Client: How does a nanobody grip helices where greasy side chains lie among charged ones that are costly to bury unpaired? My target is TPR repeat-containing protein 03 from Orientia tsutsugamushi.

Target: MKNMCKKLAIILSLILLNTPAIVAEQSIQQNPIQDRAILAKEYFNIGSSFLRLKKYHEAIENFDIAIKYDPSYASAYNSKGIALADLGKSLEAVENYDLAIKYNPSYAGAYINKAVSYRKLRKTEEAII

Starting nanobody: QVQLVESGGGVVQPGRSLRLSCAASGFTIRFSVMGWYRQAPGKQRELVAYILILGSTTRYADSVKGRFTISRDNSKNTMYLQMNSLKPEDTAVYYCARQDPLSERFDYWGQGTQVTVSS

This is the structural model for those sequences.
């Protein structure tokens, strides 16, 4: 992420400053900005395909991109939580289910998934005791 | 390594058609937003068209809408620009480009292919 952020900043600066893309970019950059919801859904669908294949790390990468395009994308947070839970990362899964519930308080699946992961956390704590 | 290689440019008369190709390597175009830019002599580079990832969603600059069609063939890892009803003002070097999903900008470029529309 750190190297990608530096690369992003440099490339964005060069593209914005050096192209008539401000005029064509006014028509297309407003359109790509308006296309952010479509791209969020597309990356969510890619991540969901990886999740069905049990490729959890690849799923999480694509859900993170979907969330970058739409930070309020409840389904992406919930599905990231599922991938994290299947990796045995129950605390991180709960954090993502909480974000899914924050952005969609009616998300029944996220509440169920949170309860399952919370039960696993309680079992782990009981085993230590 | 990301590489983009454009081809299919040339000299054509007004009203004719050309099809540009962009062969990609080092990544799959299936999971990338791809676009075409052009730069006319003495002008700044402008975005002409782009295509989103999973659907057939395409966007075009007003100057080419209805005449140009962007497409891709994921099995060949190749993007196309079909340019119909060409005009002298379409004369430019055409570049294919890949958007980085983290930068949200087109940050990988080909070397370009010249399109010249003249009688």
């Amino acid at each position: 992420m750190k190297n990608m952020c530096k690369k992003l900043a440099i490339i964005l600066s060069l593209i914005l400053l050096n192209t008539p893309a401000i005029v064509a970019e006014q028509s297309i950059q407003q359109n790509p900005i308006q296309d952010r919801a479509i791209l969020a859904k597309e990356y969510f669908n890619i991540g969901s395909s990886f999740l069905r294949l049990k490729k959890y790390h690849e799923a999480i990468e694509n859900f993170d991109i979907a969330i970058k395009y739409d930070p309020s994308y409840a389904s992406a947070y919930n599905s990231k939580g599922i991938a994290l839970a299947d990796l045995g990362k129950s605390l991180e899964a709960v954090e993502n289910y909480d974000l899914a519930i924050k952005y969609n308080p009616s998300y029944a699946g996220a509440y169920i998934n949170k309860a399952v992961s919370y039960r696993k956390l309680r079992k782990t704590e009981e085993a230590i005791i | 390594q990301v590489q983009l290689v454009e081809s299919g440019g040339g000299v054509v008369q007004p009203g004719r058609s050309l099809r540009l190709s962009c062969a990609a390597s080092g990544f799959t175009i299936r999971f990338s937003v791809m676009g075409w830019y052009r730069q006319a002599p003495g002008k700044q580079r402008e975005l002409v068209a782009y295509i989103l990832i999973l659907g057939s969603t395409t966007r075009y600059a007003d100057s080419v809408k209805g005449r140009f069609t962007i497409s891709r063939d994921n099995s060949k890892n190749t993007m196309y620009l079909q340019m119909n009803s060409l005009k002298p003002e379409d004369t430019a070097v055409y570049y294919c480009a890949r958007q980085d999903p983290l930068s949200e900008r087109f940050d990988y470029w080909g070397q370009g292919t010249q399109v010249t529309v003249s009688s």

Consultant: Every structure and outcome here is predicted, with no binding measured. Numbering runs sequentially along each chain, not by an antibody scheme. Mutations go into the template, the best nanobody so far, and the residues they touch are the target's.

Client: What is expected from phenylalanine in place of Tyr50, glutamate in place of Arg105 and glycine in place of Phe106? In CDR2, Tyr50 touches Pro32 and hydrogen-bonds to Asp35; the CDR3 pair contribute little contact.

Consultant: Binding is likely much impaired, and no reliable pose emerges. Losing the hydroxyl that meets Asp35 may matter, as may a floppier CDR3.

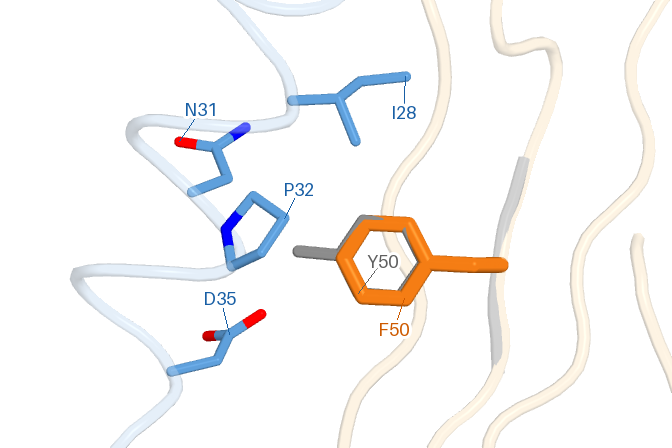
Phenylalanine (orange) in place of Tyr50 (gray), overlaid on the template's pose, near target Pro32 and Asp35 (blue). Throughout, dashed lines are the polar contacts of just the one model drawn; the discussion ignores those that don't recur across predictions.

Client: Would methionine in place of Leu52 and tryptophan in place of Arg105 bind better or worse? Leu52 rests against Asp35, Ile38 and Leu39; Arg105 grazes Ile11 and Gln29.

Consultant: Worse, by prediction. The placement is too uncertain for contacts to explain why.

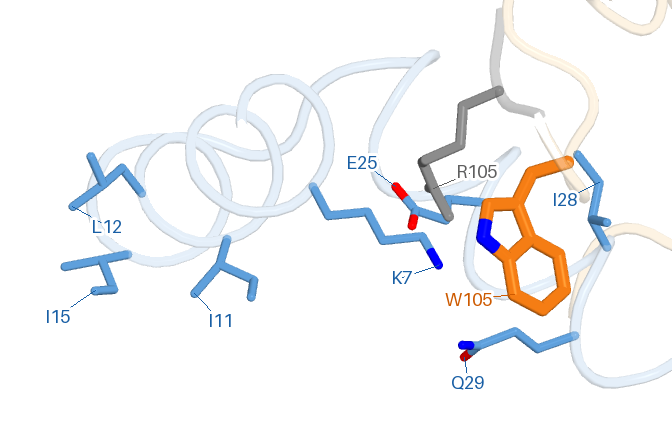
Tryptophan in place of Arg105, near target Ile11 and Gln29.

Client: Is glutamine in place of that same Leu52, with serine in place of Arg105, better, worse or the same?

Consultant: Far worse, as modelled, without a dependable pose. A polar amide plausibly suits the target's Ile38 and Leu39 poorly.

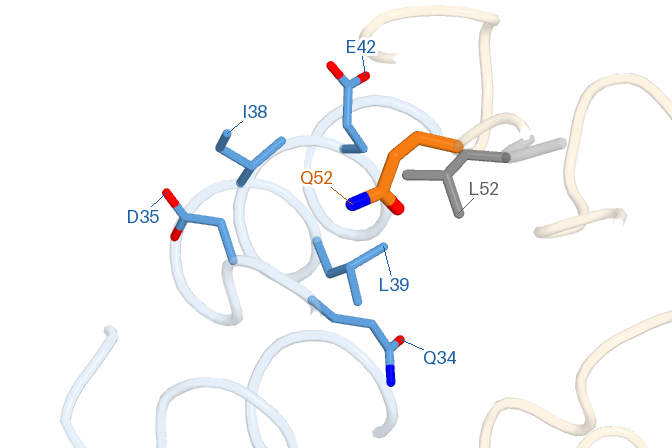
Glutamine in place of Leu52, near target Asp35, Ile38 and Leu39.

Client: What about histidines in place of Ile53, Leu102 and Ser103? Ile53 contacts Leu39, Tyr43 and Ile46, with a backbone hydrogen bond to Glu42; the others hardly engage.

Consultant: Likely impaired, with no convincing pose. Histidine may be too polar for that hydrophobic patch.

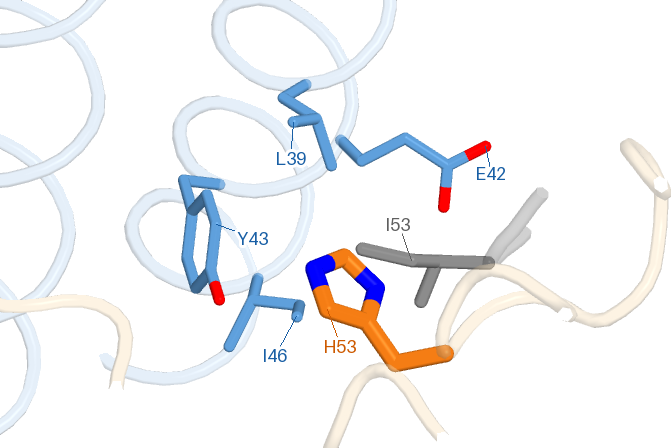
Histidine in place of Ile53, near target Leu39, Tyr43 and Ile46.

Client: Would isoleucine in place of Leu52, tyrosine in place of Arg59 and histidine in place of Pro101 help or hurt? Arg59 forms a salt bridge with Asp35, which Leu52 also touches; Pro101 sits against Tyr43 and Ile65.

Consultant: Predicted binding is far worse, and the pose unresolved. Lost charge pairing and altered shape could both contribute.

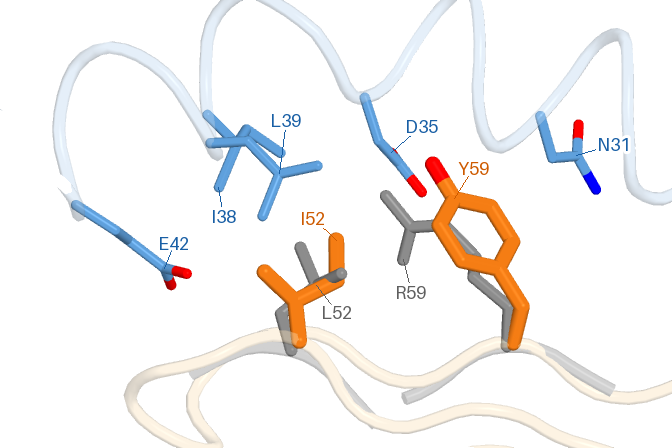
Isoleucine and tyrosine in place of Leu52 and Arg59, overlaid on the template's pose, near target Asp35 and Ile38.

Client: How does leucine in place of Ile53, with arginine in place of Gln99, compare? Ile53 occupies the hydrophobic patch; Gln99 brushes Leu39 and Tyr69.

Consultant: Better, by prediction, so this becomes the template. The pose shifts: Leu53 keeps the backbone bond and lies against Glu42, Tyr43 and Ile46, while Arg99 skims Gln30 and Leu39. Different branching may seat CDR2 better, though neither mutation is isolated.

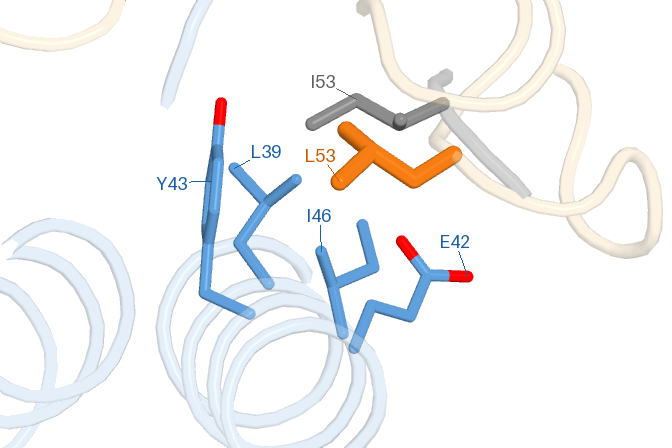
Leucine in place of Ile53, near target Glu42, Tyr43 and Ile46.

Client: What is expected from serines in place of Arg30 and Leu54, plus aspartate in place of Glu104? Arg30 has no stable partner, Leu54 touches Glu42, and Glu104 pairs with Arg36 and Lys68 while touching Tyr69.

Consultant: Likely improved, and all three carry forward. Ser54 hydrogen-bonds to Glu42, Asp104 keeps both salt bridges and hydrogen-bonds to Tyr69, and Ser30 grazes Ile46. A hydroxyl probably suits the target's carboxylate better than a hydrocarbon does.

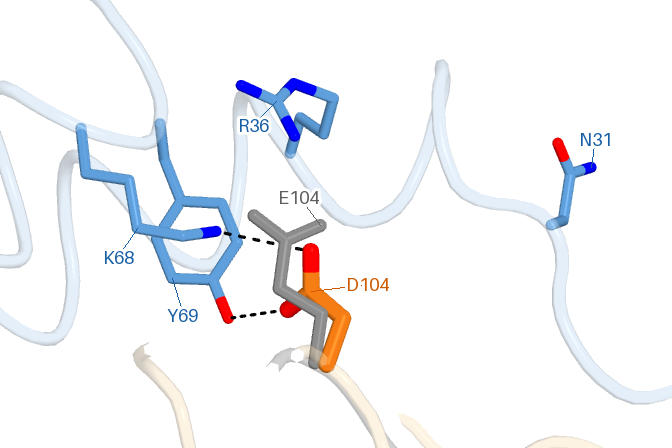
Aspartate in place of Glu104, near target Arg36, Lys68 and Tyr69.

Client: Better or worse with alanine in place of Val33, threonine in place of Ser103 and tyrosine in place of Phe106? In CDR1, Val33 leans on Leu39; Ser103 lacks a partner, and Phe106 brushes Gln30.

Consultant: Predicted to be worse. In a shifted pose, Tyr106 engages Gln30, but Ala33 scarcely reaches Leu39, and the binder's Pro101 loses backbone bonds to Lys68 and Tyr69. Alanine may be too small.

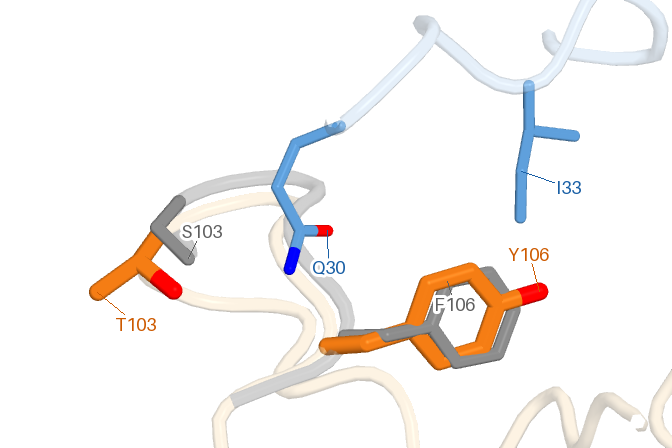
Tyrosine and threonine in place of Phe106 and Ser103, template overlaid on the new pose, near target Gln30 and Ile33.

Client: And those same mutations at 103 and 106 with phenylalanine in place of Ile29, which has no lasting contact?

Consultant: Better, as computed, making this mutant the template. None of the three holds the target, although the binder's Leu52 gains contact with Asp35, and its Thr57 with Ile38. The benefit seems indirect, and the shared mutations look less responsible for the previous loss.

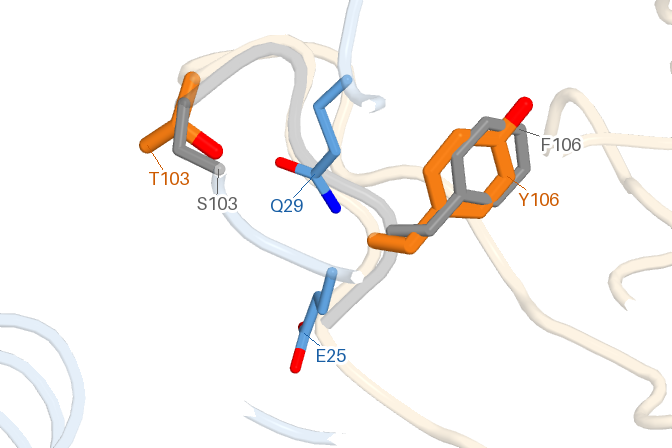
Tyrosine and threonine in place of Phe106 and Ser103, template overlaid on the new pose, near target Glu25 and Gln29.

Client: What follows from arginine in place of Phe31, valine in place of Leu53 and serine in place of Thr57? Phe31 covers Ile46 and Phe50, Leu53 meets Glu42 and Tyr43, and Thr57 touches Ile38.

Consultant: Likely much impaired. Arg31 and Val53 keep those partners, but the pose moves, and Ser57 hydrogen-bonds to Asp35 while the binder's Tyr50 lets go of it. Charged or smaller residues may cover this surface less well.

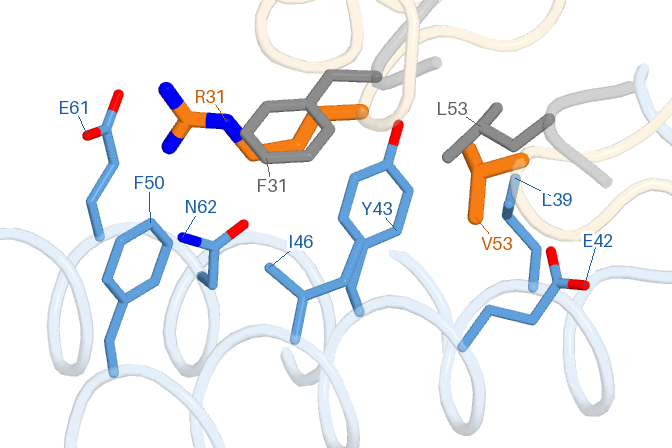
Valine and arginine in place of Leu53 and Phe31, near target Tyr43, Ile46 and Phe50.

Client: Would isoleucine in place of Leu53, phenylalanine in place of Ser54 and glutamine in place of Arg99 help or hurt? Leu53 and Ser54 bond to Glu42, and Arg99 now to Gln30's backbone.

Consultant: Expected binding is far worse. Ile53 keeps its bond and Gln99 finds Asn31, but Phe54 covers Glu42 and Ile46 without hydrogen bonding, perhaps leaving the carboxylate poorly satisfied.

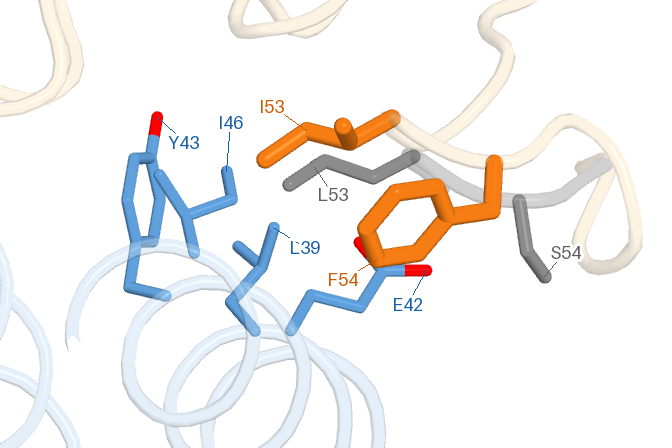
Isoleucine and phenylalanine in place of Leu53 and Ser54, near target Glu42 and Ile46.

Client: How do threonine in place of Asp104, glutamine in place of Arg105 and histidine in place of Tyr106 compare? Only Asp104 engages, now pairing with Lys68 and hydrogen-bonding to Asn31 and Tyr69.

Consultant: Far worse, by prediction. The pose changes and none of the replacements holds on, suggesting the carboxylate anchors CDR3.

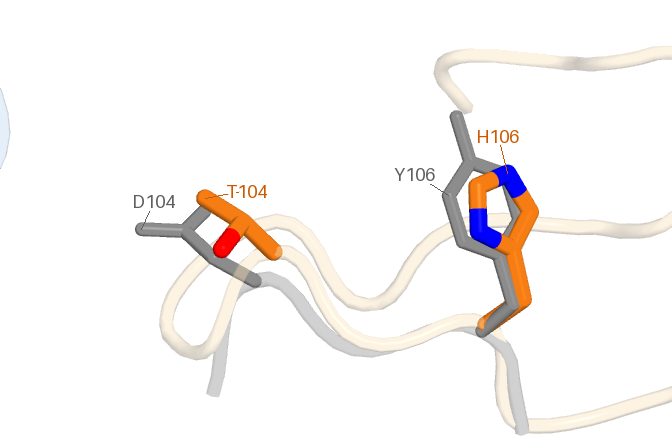
Threonine and histidine in place of Asp104 and Tyr106, template overlaid on the new pose, with no target residue within drawing range.

Client: What about glutamine in place of Ser32, tyrosine in place of Leu53 and aspartate in place of Ser54? Ser32 grazes Tyr43; the others hold Glu42.

Consultant: Likely severely impaired, with no trustworthy pose. Aspartate could repel Glu42, and tyrosine could crowd the helix.

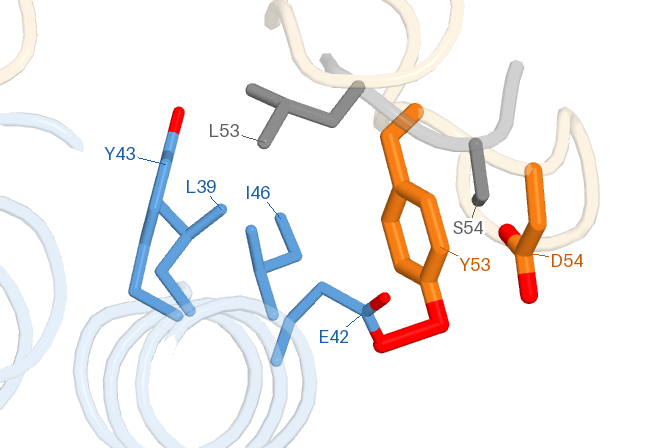
Tyrosine and aspartate in place of Leu53 and Ser54, near target Glu42 and Tyr43.

Client: Better or worse with tryptophan in place of Pro101 and glutamine in place of Arg105? Pro101 nestles against Tyr43 and Ile65; Arg105 is unengaged.

Consultant: Worse, as modelled. Trp101 retains Ile65 and the backbone bonds but loses Tyr43, and the binder's Arg99 releases Gln30. Proline's compact, rigid ring may fit better.

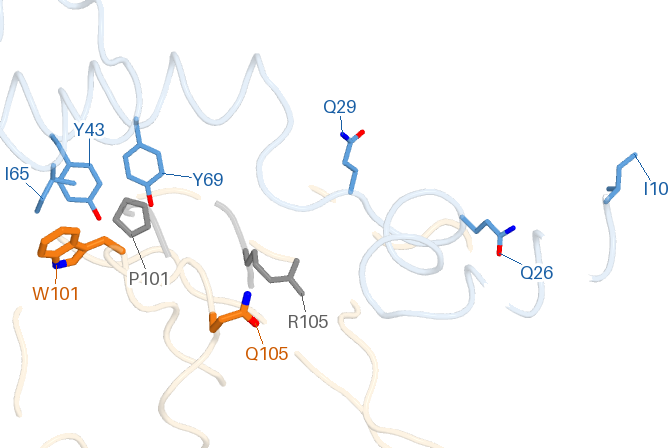
Tryptophan and glutamine in place of Pro101 and Arg105, near target Tyr43, Ile65 and Tyr69.

Client: How do isoleucines in place of Leu53 and Thr57, with leucine in place of Asp104, compare? The old partners include Glu42, Ile38 and Lys68, respectively.

Consultant: Far worse, by prediction. All three still touch those partners, but Leu104 cannot form a salt bridge, and backbone bonds to Glu42, Lys68 and Tyr69 vanish. Greasy contact apparently cannot replace polar pairing here.

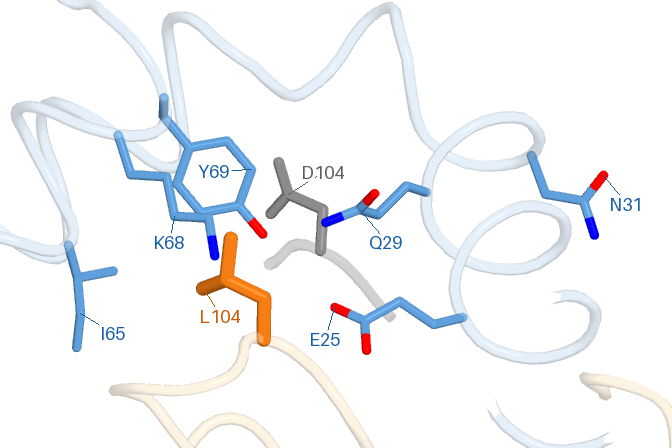
Leucine in place of Asp104, near target Asn31, Lys68 and Tyr69.

Client: What is expected from asparagine in place of Leu53, isoleucine in place of Arg59 and tryptophan in place of Asp104? Leu53 meets Glu42 and Tyr43; the others pair with Asp35 and Lys68.

Consultant: Likely much impaired, with no settled pose. Removing both salt bridges is a plausible cause.

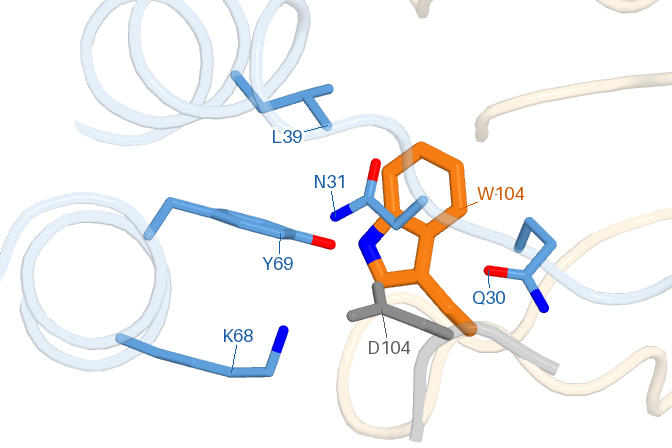
Tryptophan in place of Asp104, overlaid on the template's pose, near target Lys68 and Tyr69.

Client: Which design is best overall?

Consultant: The template carrying Phe29, Ser30, Leu53, Ser54, Arg99, Thr103, Asp104 and Tyr106, predicted to bind far better than the start, with a confidently modelled interface.

Its sequence: QVQLVESGGGVVQPGRSLRLSCAASGFTFSFSVMGWYRQAPGKQRELVAYILLSGSTTRYADSVKGRFTISRDNSKNTMYLQMNSLKPEDTAVYYCARRDPLTDRYDYWGQGTQVTVSS

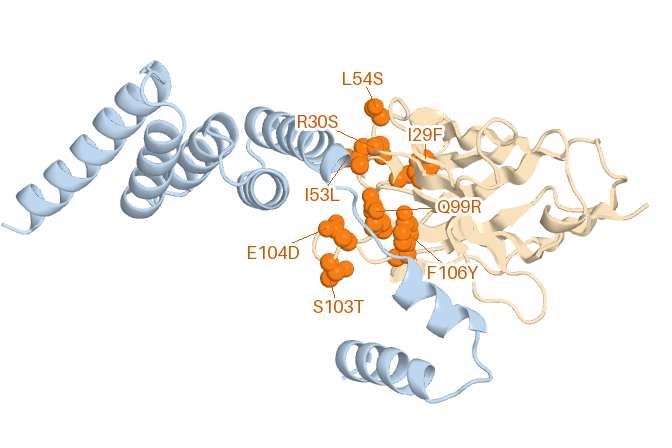
The final complex, target pale blue and binder pale orange, with changed side chains as orange spheres.

Client: What does this target want from a binder?

Consultant: The predictions favor hydrophobic contact bordered by matched polar groups, though grouped mutations leave individual roles inferred. On the binder, they favor aromatic Phe31, aliphatic Val33, Leu52 and Leu53, and compact Pro101 against the helices. Its Tyr50 and Arg59 supply a hydroxyl and a positive charge for target Asp35, and Ser54 a small donor for target Glu42. Its Asp104 offers a short acid to target Lys68, Asn31 and Tyr69. They disfavor shrinking the hydrophobic residues or making them polar, putting bulky rings at 101, placing an aromatic or acid at 54, and giving up the charges at 59 and 104.